Changes to an antibody Fv against an N-acetyltransferase

Target N-acetyltransferase: MQVKQETNEDEGVFFLEENGQRLGEMRYALIDGNEMEIYHTEVAEDQQGKNLGKELIEAGVNYARKSHFKIVPSCTFARATFARNKDYRDVLA

Starting Fv: VH: QVQLVQSGAEVKKPGASVKVSCKAFGYTSTIENPHWVRQAPGQGLEWVGWIHGKNSFTNYAQKFQGRVTMTRDTSISTAYMELSRLRSDDTAVYYCARQDPRYWIFYIWGQGTMVTVSS VL: DIQMTQSPSSVSASVGDRVTIACRASESIVEFINWYQQRPGKAPQLLIYAASNLHSGVPSRFSGSGSGTDFTLTINSLQPEDFATYYCQQYLREPLTFGGGTKLEIK

Backbone model:
Amino acid sequence: MQVKQETNEDEGVFFLEENGQRLGEMRYALIDGNEMEIYHTEVAEDQQGKNLGKELIEAGVNYARKSHFKIVPSCTFARATFARNKDYRDVLA
Amino acid sequence: QVQLVQSGAEVKKPGASVKVSCKAFGYTSTIENPHWVRQAPGQGLEWVGWIHGKNSFTNYAQKFQGRVTMTRDTSISTAYMELSRLRSDDTAVYYCARQDPRYWIFYIWGQGTMVTVSS
Amino acid sequence: DIQMTQSPSSVSASVGDRVTIACRASESIVEFINWYQQRPGKAPQLLIYAASNLHSGVPSRFSGSGSGTDFTLTINSLQPEDFATYYCQQYLREPLTFGGGTKLEIK
């Protein structure tokens, strides 16, 4: 299952989808100074424990690397994920 | 320095609605990620929810889902919280607080708005 | 929901005393905890963020420590202005939750 991305100007969402059902999503907004604020991460209750939240964050990290953004993890899940994964610190604001 | 000023105290009957305002003054004209926290008389603090400072995204504590609406008007630097179908246990001081997304702290709070619900 | 259990609920102490307030999370919150002071009739004010960092302007007699589930706020050499209610607050996951508060009273 591959993470998909939709963008609209300076906002966007990364999401996981199966058979038309959204299993998880991560919302972001681009703010000044080339920063990407991750402000919401949500995973469907029946999908908990499948590490989907981390897959969404990782897709966001890869996007920030390619786009030369720094991430502001204002979502509490994103903040915890960044605290636990030193490999993501190159894009931490 | 940013200062948050809230609307005045309100007395409501059960079943009514209340809308509390929170206006920002100071360096910025926009309240960054407003949060709302309430405190019943003699009780602790309870988080109600938040609205994104840039867009209309909101997230509410489950117990308020369906009864609370948070909005903002950036042209006047004001955030709003509306609570409907009021009950006596909604009697509380309602605080707005500014959260900086970089630090996840509530370092600036409004003075609070007392909402009393009684028949 | 992450429950924050704060103890004691109240404490009576004298100016100059050392006071320690405890906060326990129902699951690990790493260091995603803040401490607030609330004077009677006033809004809460930030004291400590991320378990151990003093907010700007907070006196050095305040300190925070802990990681995981067990956290403490310590006030060394109490001053008259320190008599207030203190709250811990986790921010690992929504809903954001507060401890029940510790009321610090003058003896």
């Amino acid at each position: 299952m591959q993470v998909k991305q939709e963008t609209n100007e300076d906002e966007g969402v990364f999401f996981l989808e199966e058979n038309g059902q959204r299993l998880g999503e991560m919302r972001y907004a681009l703010i000044d100074g080339n920063e990407m604020e991750i402000y919401h991460t949500e995973v469907a209750e029946d999908q908990q424990g499948k590490n989907l939240g981390k897959e969404l964050i990782e897709a966001g990290v890869n996007y920030a690397r390619k786009s030369h953004f720094k991430i502001v993890p204002s979502c509490t899940f994103a903040r915890a994920t960044f605290a636990r994964n030193k490999d993501y610190r190159d894009v931490l604001a | 320095q940013v200062q948050l000023v809230q609307s005045g105290a309100e007395v409501k009957k059960p079943g009514a609605s209340v809308k509390v305002s929170c206006k920002a003054f100071g360096y910025t004209s926009t309240i960054e990620n407003p949060h709302w926290v309430r405190q019943a008389p003699g009780q602790g603090l309870e988080w109600v929810g938040w609205i994104h400072g840039k867009n209309s995204f909101t997230n509410y504590a489950q117990k308020f889902q369906g009864r609370v609406t948070m909005t903002r008007d950036t042209s006047i630097s004001t955030a709003y919280m509306e609570l409907s179908r009021l009950r006596s246990d909604d009697t509380a001081v309602y605080y707005c607080a500014r959260q900086d997304p970089r630090y996840w702290i509530f370092y600036i709070w409004g003075q609070g708005t007392m909402v009393t619900v009684s028949s | 929901d992450i429950q924050m259990t704060q103890s004691p609920s109240s404490v009576s102490a004298s100016v100059g005393d050392r006071v320690t307030i405890a906060c326990r999370a129902s699951e690990s919150i790493v260091e995603f905890i803040n401490w607030y002071q609330q004077r009677p009739g006033k809004a809460p004010q930030l004291l400590i963020y991320a378990a151990s960092n003093l907010h700007s302007g907070v006196p050095s007699r305040f300190s925070g420590s802990g990681s995981g589930t067990d956290f403490t706020l310590t006030i060394n050499s109490l001053q008259p202005e320190d008599f207030a209610t203190y709250y811990c607050q986790q921010y690992l996951r929504e809903p954001l939750t507060f401890g029940g508060g510790t009321k610090l009273e003058i003896k």

The site spans target strands and a helix. Heavy-chain CDR-H1 and CDR-H2 gather around target E37 and Y39 on the strands, CDR-H3 reaches from target E35 to R79, and the light chain meets target R79 and A80 on the helix. Numbering is sequential along each chain. Every structure and binding effect described here is computed, not measured. Each variant is built from and compared with the incumbent, the best design so far.

1. Heavy-chain W104M comes with light-chain L92Y. The CDR-H3 tryptophan rests on target S74 and R79, and the CDR-L3 leucine on target A80. Computed binding goes up, and the variant becomes the incumbent. Methionine keeps only the S74 contact, while tyrosine keeps A80 and adds a hydrogen bond to target R84. Its longer, polar reach may help, though neither change is tested alone.

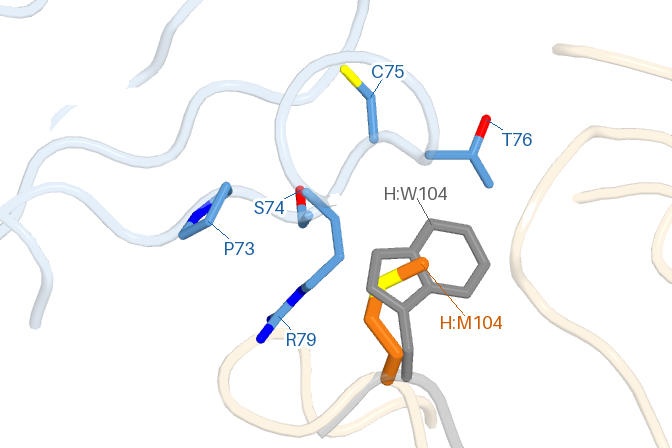
Heavy-chain W104M beside target S74 and R79, with the old side chain gray, the new one orange and target residues blue. Only one of the repeated predictions is pictured each time, with dashes for its possible hydrogen bonds; a bond that most other predictions lack is treated as absent in the text.

2. In heavy-chain K54M/Y103G, the lysine starts with a salt bridge to target D10 and a hydrogen bond to the target L30 backbone; the tyrosine only grazes target R79. The pair ranks worse. Methionine trades both polar links for packing on target I31, and heavy-chain M104 loses target S74. Either the missing charge or a loop loosened by glycine could be responsible.

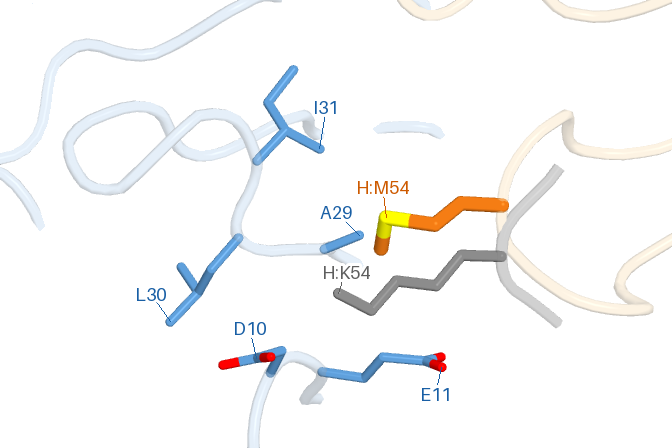
Heavy-chain K54M near target D10, L30 and I31.

3. Heavy-chain R102I replaces a CDR-H3 arginine that pairs with target E35, lies against V72 and bonds through its backbone to R79. The variant is a poorer predicted binder. Only the backbone bond survives, suggesting that this short, nonpolar side chain cannot serve target E35 or reach V72.

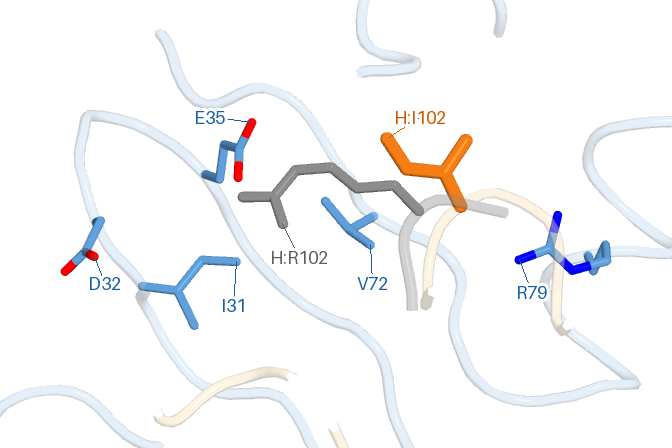
Heavy-chain R102I with target E35, V72 and R79.

4. Light-chain F32Y adds a hydroxyl to a CDR-L1 ring lying on target R79, A80 and A83. Computed binding goes down. Tyrosine bonds to the target R79 backbone but leaves A80, so accommodating the hydroxyl may cost more in packing than the bond returns.

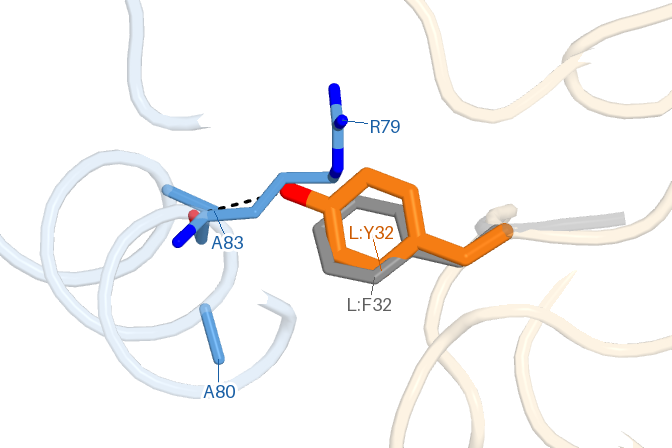
Light-chain F32Y against target R79, A80 and A83.

5. Heavy-chain H52Y enlarges a CDR-H2 residue that hydrogen-bonds to target E37 and sits against E37 and Y39. It ranks worse. Tyrosine keeps these contacts and adds target A29, but other heavy-chain residues lose their hold on target L30, V72 and S74. The bigger ring may shift how the loops sit.

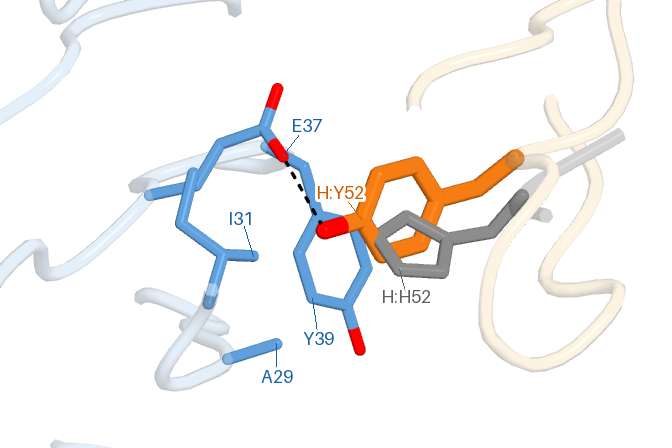
Heavy-chain H52Y among target A29, E37 and Y39.

6. Heavy-chain P101I alters a CDR-H3 proline that touches target V72 and S74 and bonds through its backbone to R79. The result is a far better predicted binder and the new incumbent. Isoleucine retains those contacts and extends to target E37, while heavy-chain M104 and light-chain Y91 settle against target R79. A branched hydrophobic side chain probably fills this space more fully, and releasing proline's backbone constraint may also help.

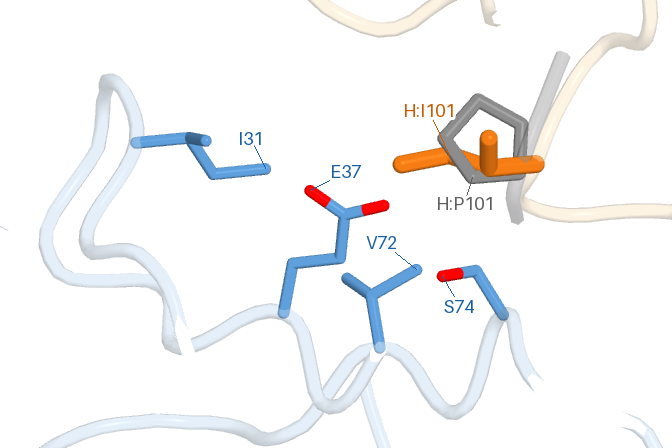
Heavy-chain P101I with target E37, V72 and S74.

7. Heavy-chain N55T changes a CDR-H2 asparagine that leans on target E11 and hydrogen-bonds to both E11 and Y39. Computed binding falls. Threonine touches both but bonds only to Y39; the longer amide seems better suited to bridging them.

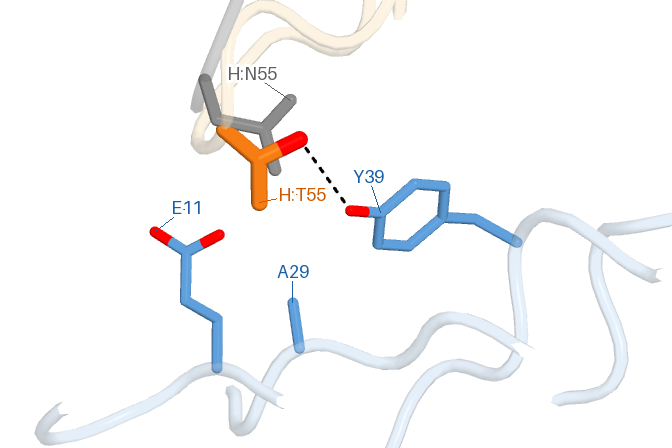
Heavy-chain N55T beside target E11 and Y39.

8. Heavy-chain H52A/F57L/R102Q replaces the histidine on target E37 and Y39, the CDR-H2 phenylalanine on target R27, Y39 and H40, and the arginine paired with target E35. This variant ranks far worse. Its placement on the target is too uncertain to read contacts from. Losing two rings and a charge plausibly undermines the grip on the strands, but no single change can be blamed.

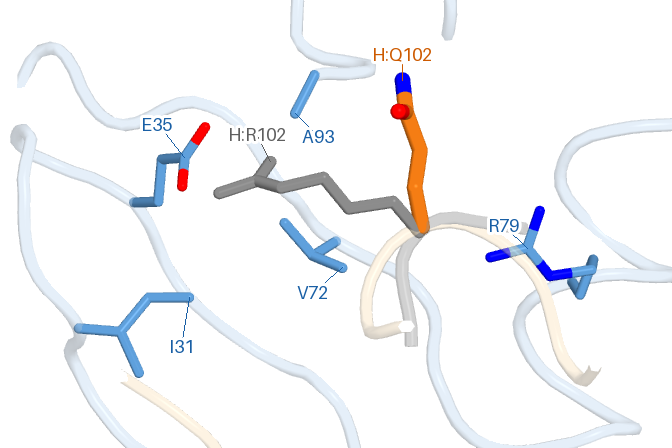
Heavy-chain R102Q, overlaid on the earlier design's pose, near target E35, V72 and R79.

9. Heavy-chain R102Y puts a ring in place of the arginine contacting target E35, V72 and R79. Computed binding is about level, and the incumbent stays. Tyrosine preserves the V72 and R79 contacts, and both packs against and hydrogen-bonds to E35. A salt bridge appears dispensable if the side chain has reach and a polar tip.

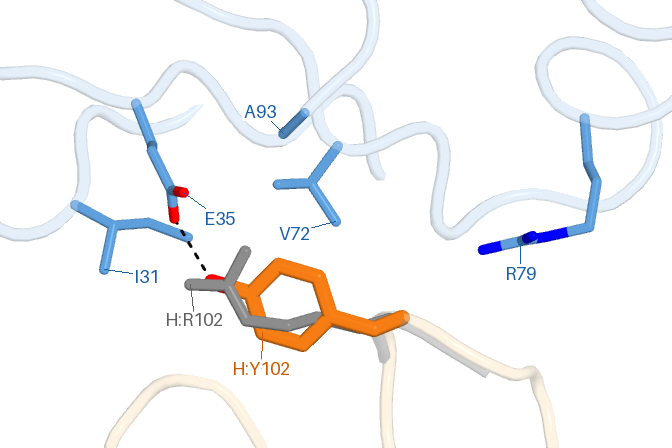
Heavy-chain R102Y with target E35, V72 and R79.

10. Light-chain Y92Q removes the ring that covers target A80 and bonds to R84. The variant is a poorer predicted binder. Glutamine only skims target T76 and A80, so polarity alone seems no substitute for a ring that holds a hydroxyl near R84.

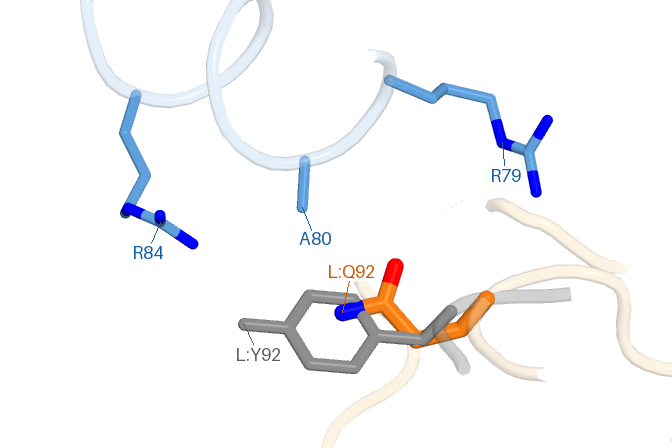
Light-chain Y92Q near target A80 and R84.

11. Light-chain R93K exchanges positive residues in CDR-L3, where arginine just brushes target T76. The ranking hardly moves, and the change is not kept. Lysine makes the same marginal contact, as fits a position at the edge of the interface.

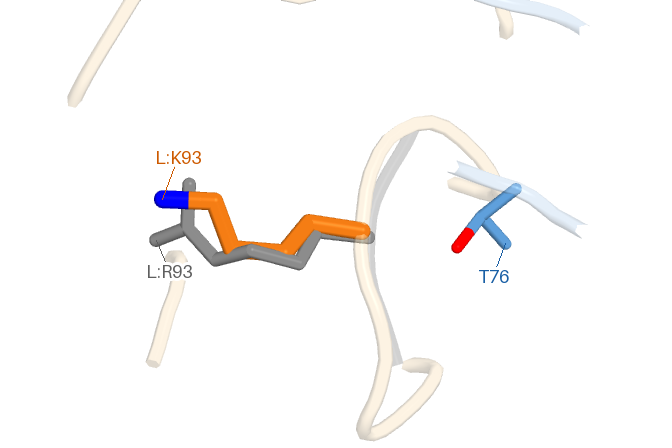
Light-chain R93K beside target T76.

12. Heavy-chain F57Q and light-chain Y92N put amides in place of the rings on target R27, Y39 and H40 and on target A80 and R84, respectively. Computed binding drops sharply. No reliable arrangement of the complex emerges, perhaps because aromatic packing is removed from strands and helix at once.

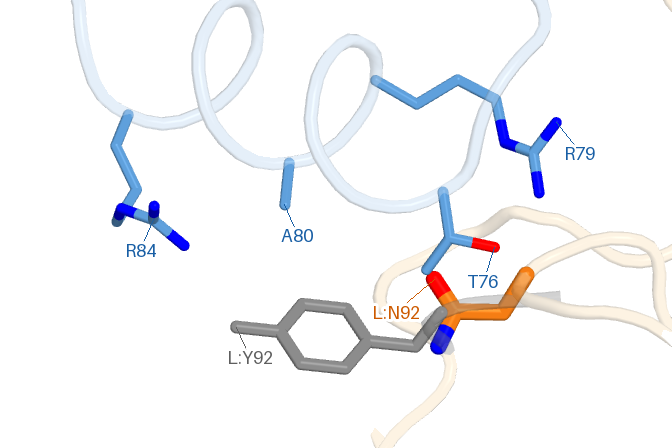
Light-chain Y92N with target T76, R79, A80 and R84.

13. Heavy-chain K54R changes a CDR-H2 lysine that, in the incumbent's model, now only grazes target I31. It ranks better and becomes the incumbent. Arginine forms a salt bridge with target E37, probably because its longer side chain and broad charged tip reach a carboxylate that lysine misses.

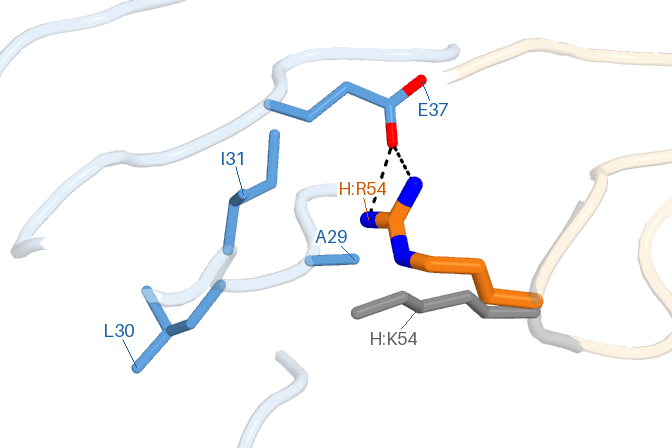
Heavy-chain K54R near target L30, I31 and E37.

14. Heavy-chain N55T/Y107D joins light-chain F32L. The asparagine bonds to target E11 and Y39, the CDR-H3 tyrosine has no lasting target contact, and the phenylalanine covers target R79, A80 and A83. Predicted binding is essentially unchanged, so the incumbent stands. Threonine packs without either bond, aspartate makes no steady contact, and leucine keeps the helix contacts. Since N55T alone ranks worse, the other changes may offset it.

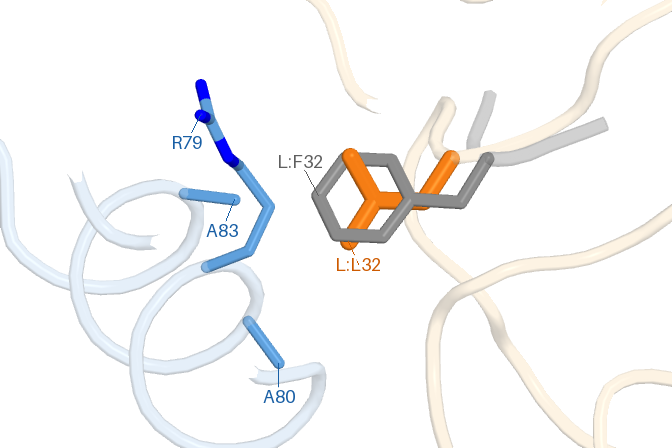
Light-chain F32L against target R79, A80 and A83.

15. Heavy-chain F57M accompanies light-chain R93K, replacing the ring on target R27, Y39 and H40 and the arginine skimming target T76. This is a far poorer predicted binder. Both new residues keep the old partners, but heavy-chain N33, W50 and R102 lose contacts with target E37, Y39 and V72, respectively. R93K alone is about neutral, which points to F57M: a flat, rigid ring may steady the surrounding interface as a flexible chain cannot.

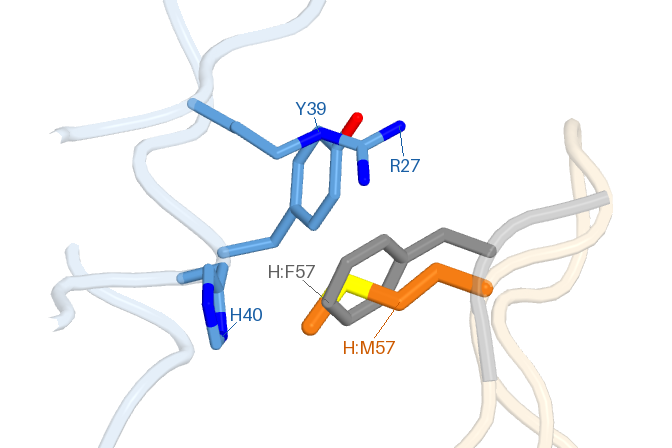
Heavy-chain F57M with target R27, Y39 and H40.

16. Heavy-chain R102Y is combined with light-chain V30L/F32L. The arginine engages target E35, V72 and R79; in CDR-L1, the valine has no stable contact and the phenylalanine lies on target R79, A80 and A83. Computed binding goes up, making this the incumbent. Tyrosine again bonds to target E35, light-chain L32 keeps target R79 and A80, and light-chain L30 lightly touches target A80, A83 and R84. Heavy-chain M104 also gains target C75 and T76. A closer fit around the helix is a plausible cause, though the credit cannot be divided.

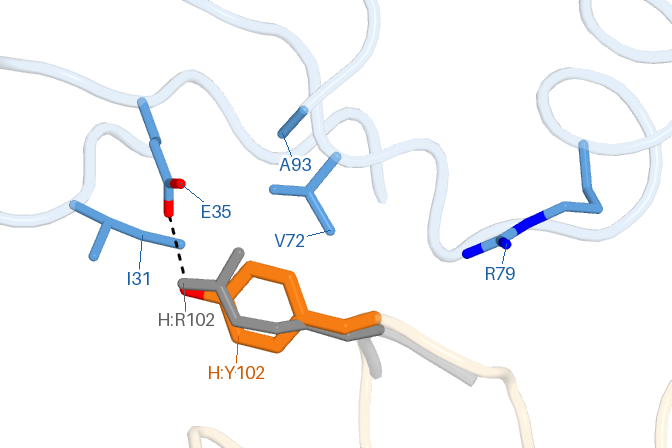
Heavy-chain R102Y among target I31, E35, V72 and R79.

17. Heavy-chain F57Y adds a hydroxyl to the ring on target R27, Y39 and H40. It ranks about the same and is not carried forward. The packing persists and a hydrogen bond to target H40 appears, suggesting that the ring supplies most of what matters here.

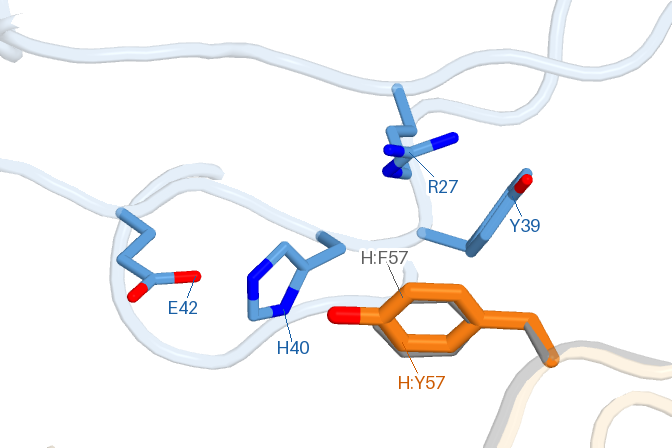
Heavy-chain F57Y beside target R27, Y39 and H40.

The best design overall is variant 16, a far better predicted binder than the start, with a confidently modelled interface. It carries heavy-chain K54R/P101I/R102Y/W104M and light-chain V30L/F32L/L92Y.

Final Fv: VH: QVQLVQSGAEVKKPGASVKVSCKAFGYTSTIENPHWVRQAPGQGLEWVGWIHGRNSFTNYAQKFQGRVTMTRDTSISTAYMELSRLRSDDTAVYYCARQDIYYMIFYIWGQGTMVTVSS VL: DIQMTQSPSSVSASVGDRVTIACRASESILELINWYQQRPGKAPQLLIYAASNLHSGVPSRFSGSGSGTDFTLTINSLQPEDFATYYCQQYYREPLTFGGGTKLEIK

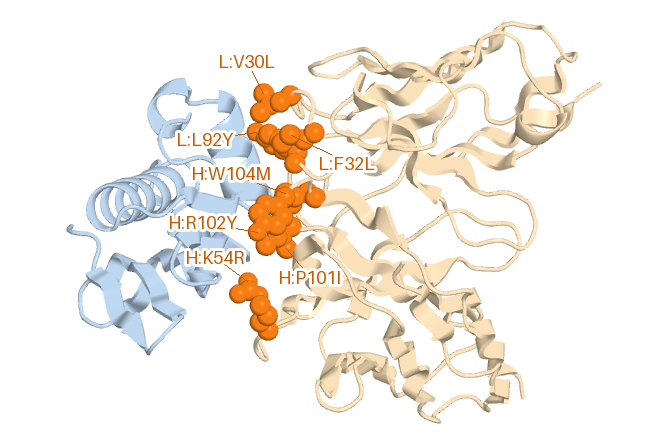
The whole final complex, with the target pale blue, the binder pale orange and side chains that differ from the start as orange spheres.

On the target's strands, the predictions favor aromatic packing surrounded by well-placed polar groups. Heavy-chain position 57 suits phenylalanine or tyrosine, which joins heavy-chain W50 on target Y39. Heavy-chain N33, H52 and R54 converge on target E37, and heavy-chain N55 bridges target E11 and Y39. In CDR-H3, isoleucine at 101 gives the clearest single gain, while 102 calls for a long side chain that can touch target V72 and bond to E35, as arginine and tyrosine do.

Along the helix, they favor light-chain Y92 reaching target A80 and R84, and a nonpolar phenylalanine or leucine at light-chain 32. Heavy-chain M104 and light-chain L30 fit here too, though their support comes only from combined changes. The predictions argue against removing the rings at heavy-chain 57 or light-chain 92, putting tyrosine at heavy-chain 52 or light-chain 32, and using threonine at heavy-chain 55 or isoleucine at heavy-chain 102. An added contact is a poor guide to computed binding when it costs packing already in place.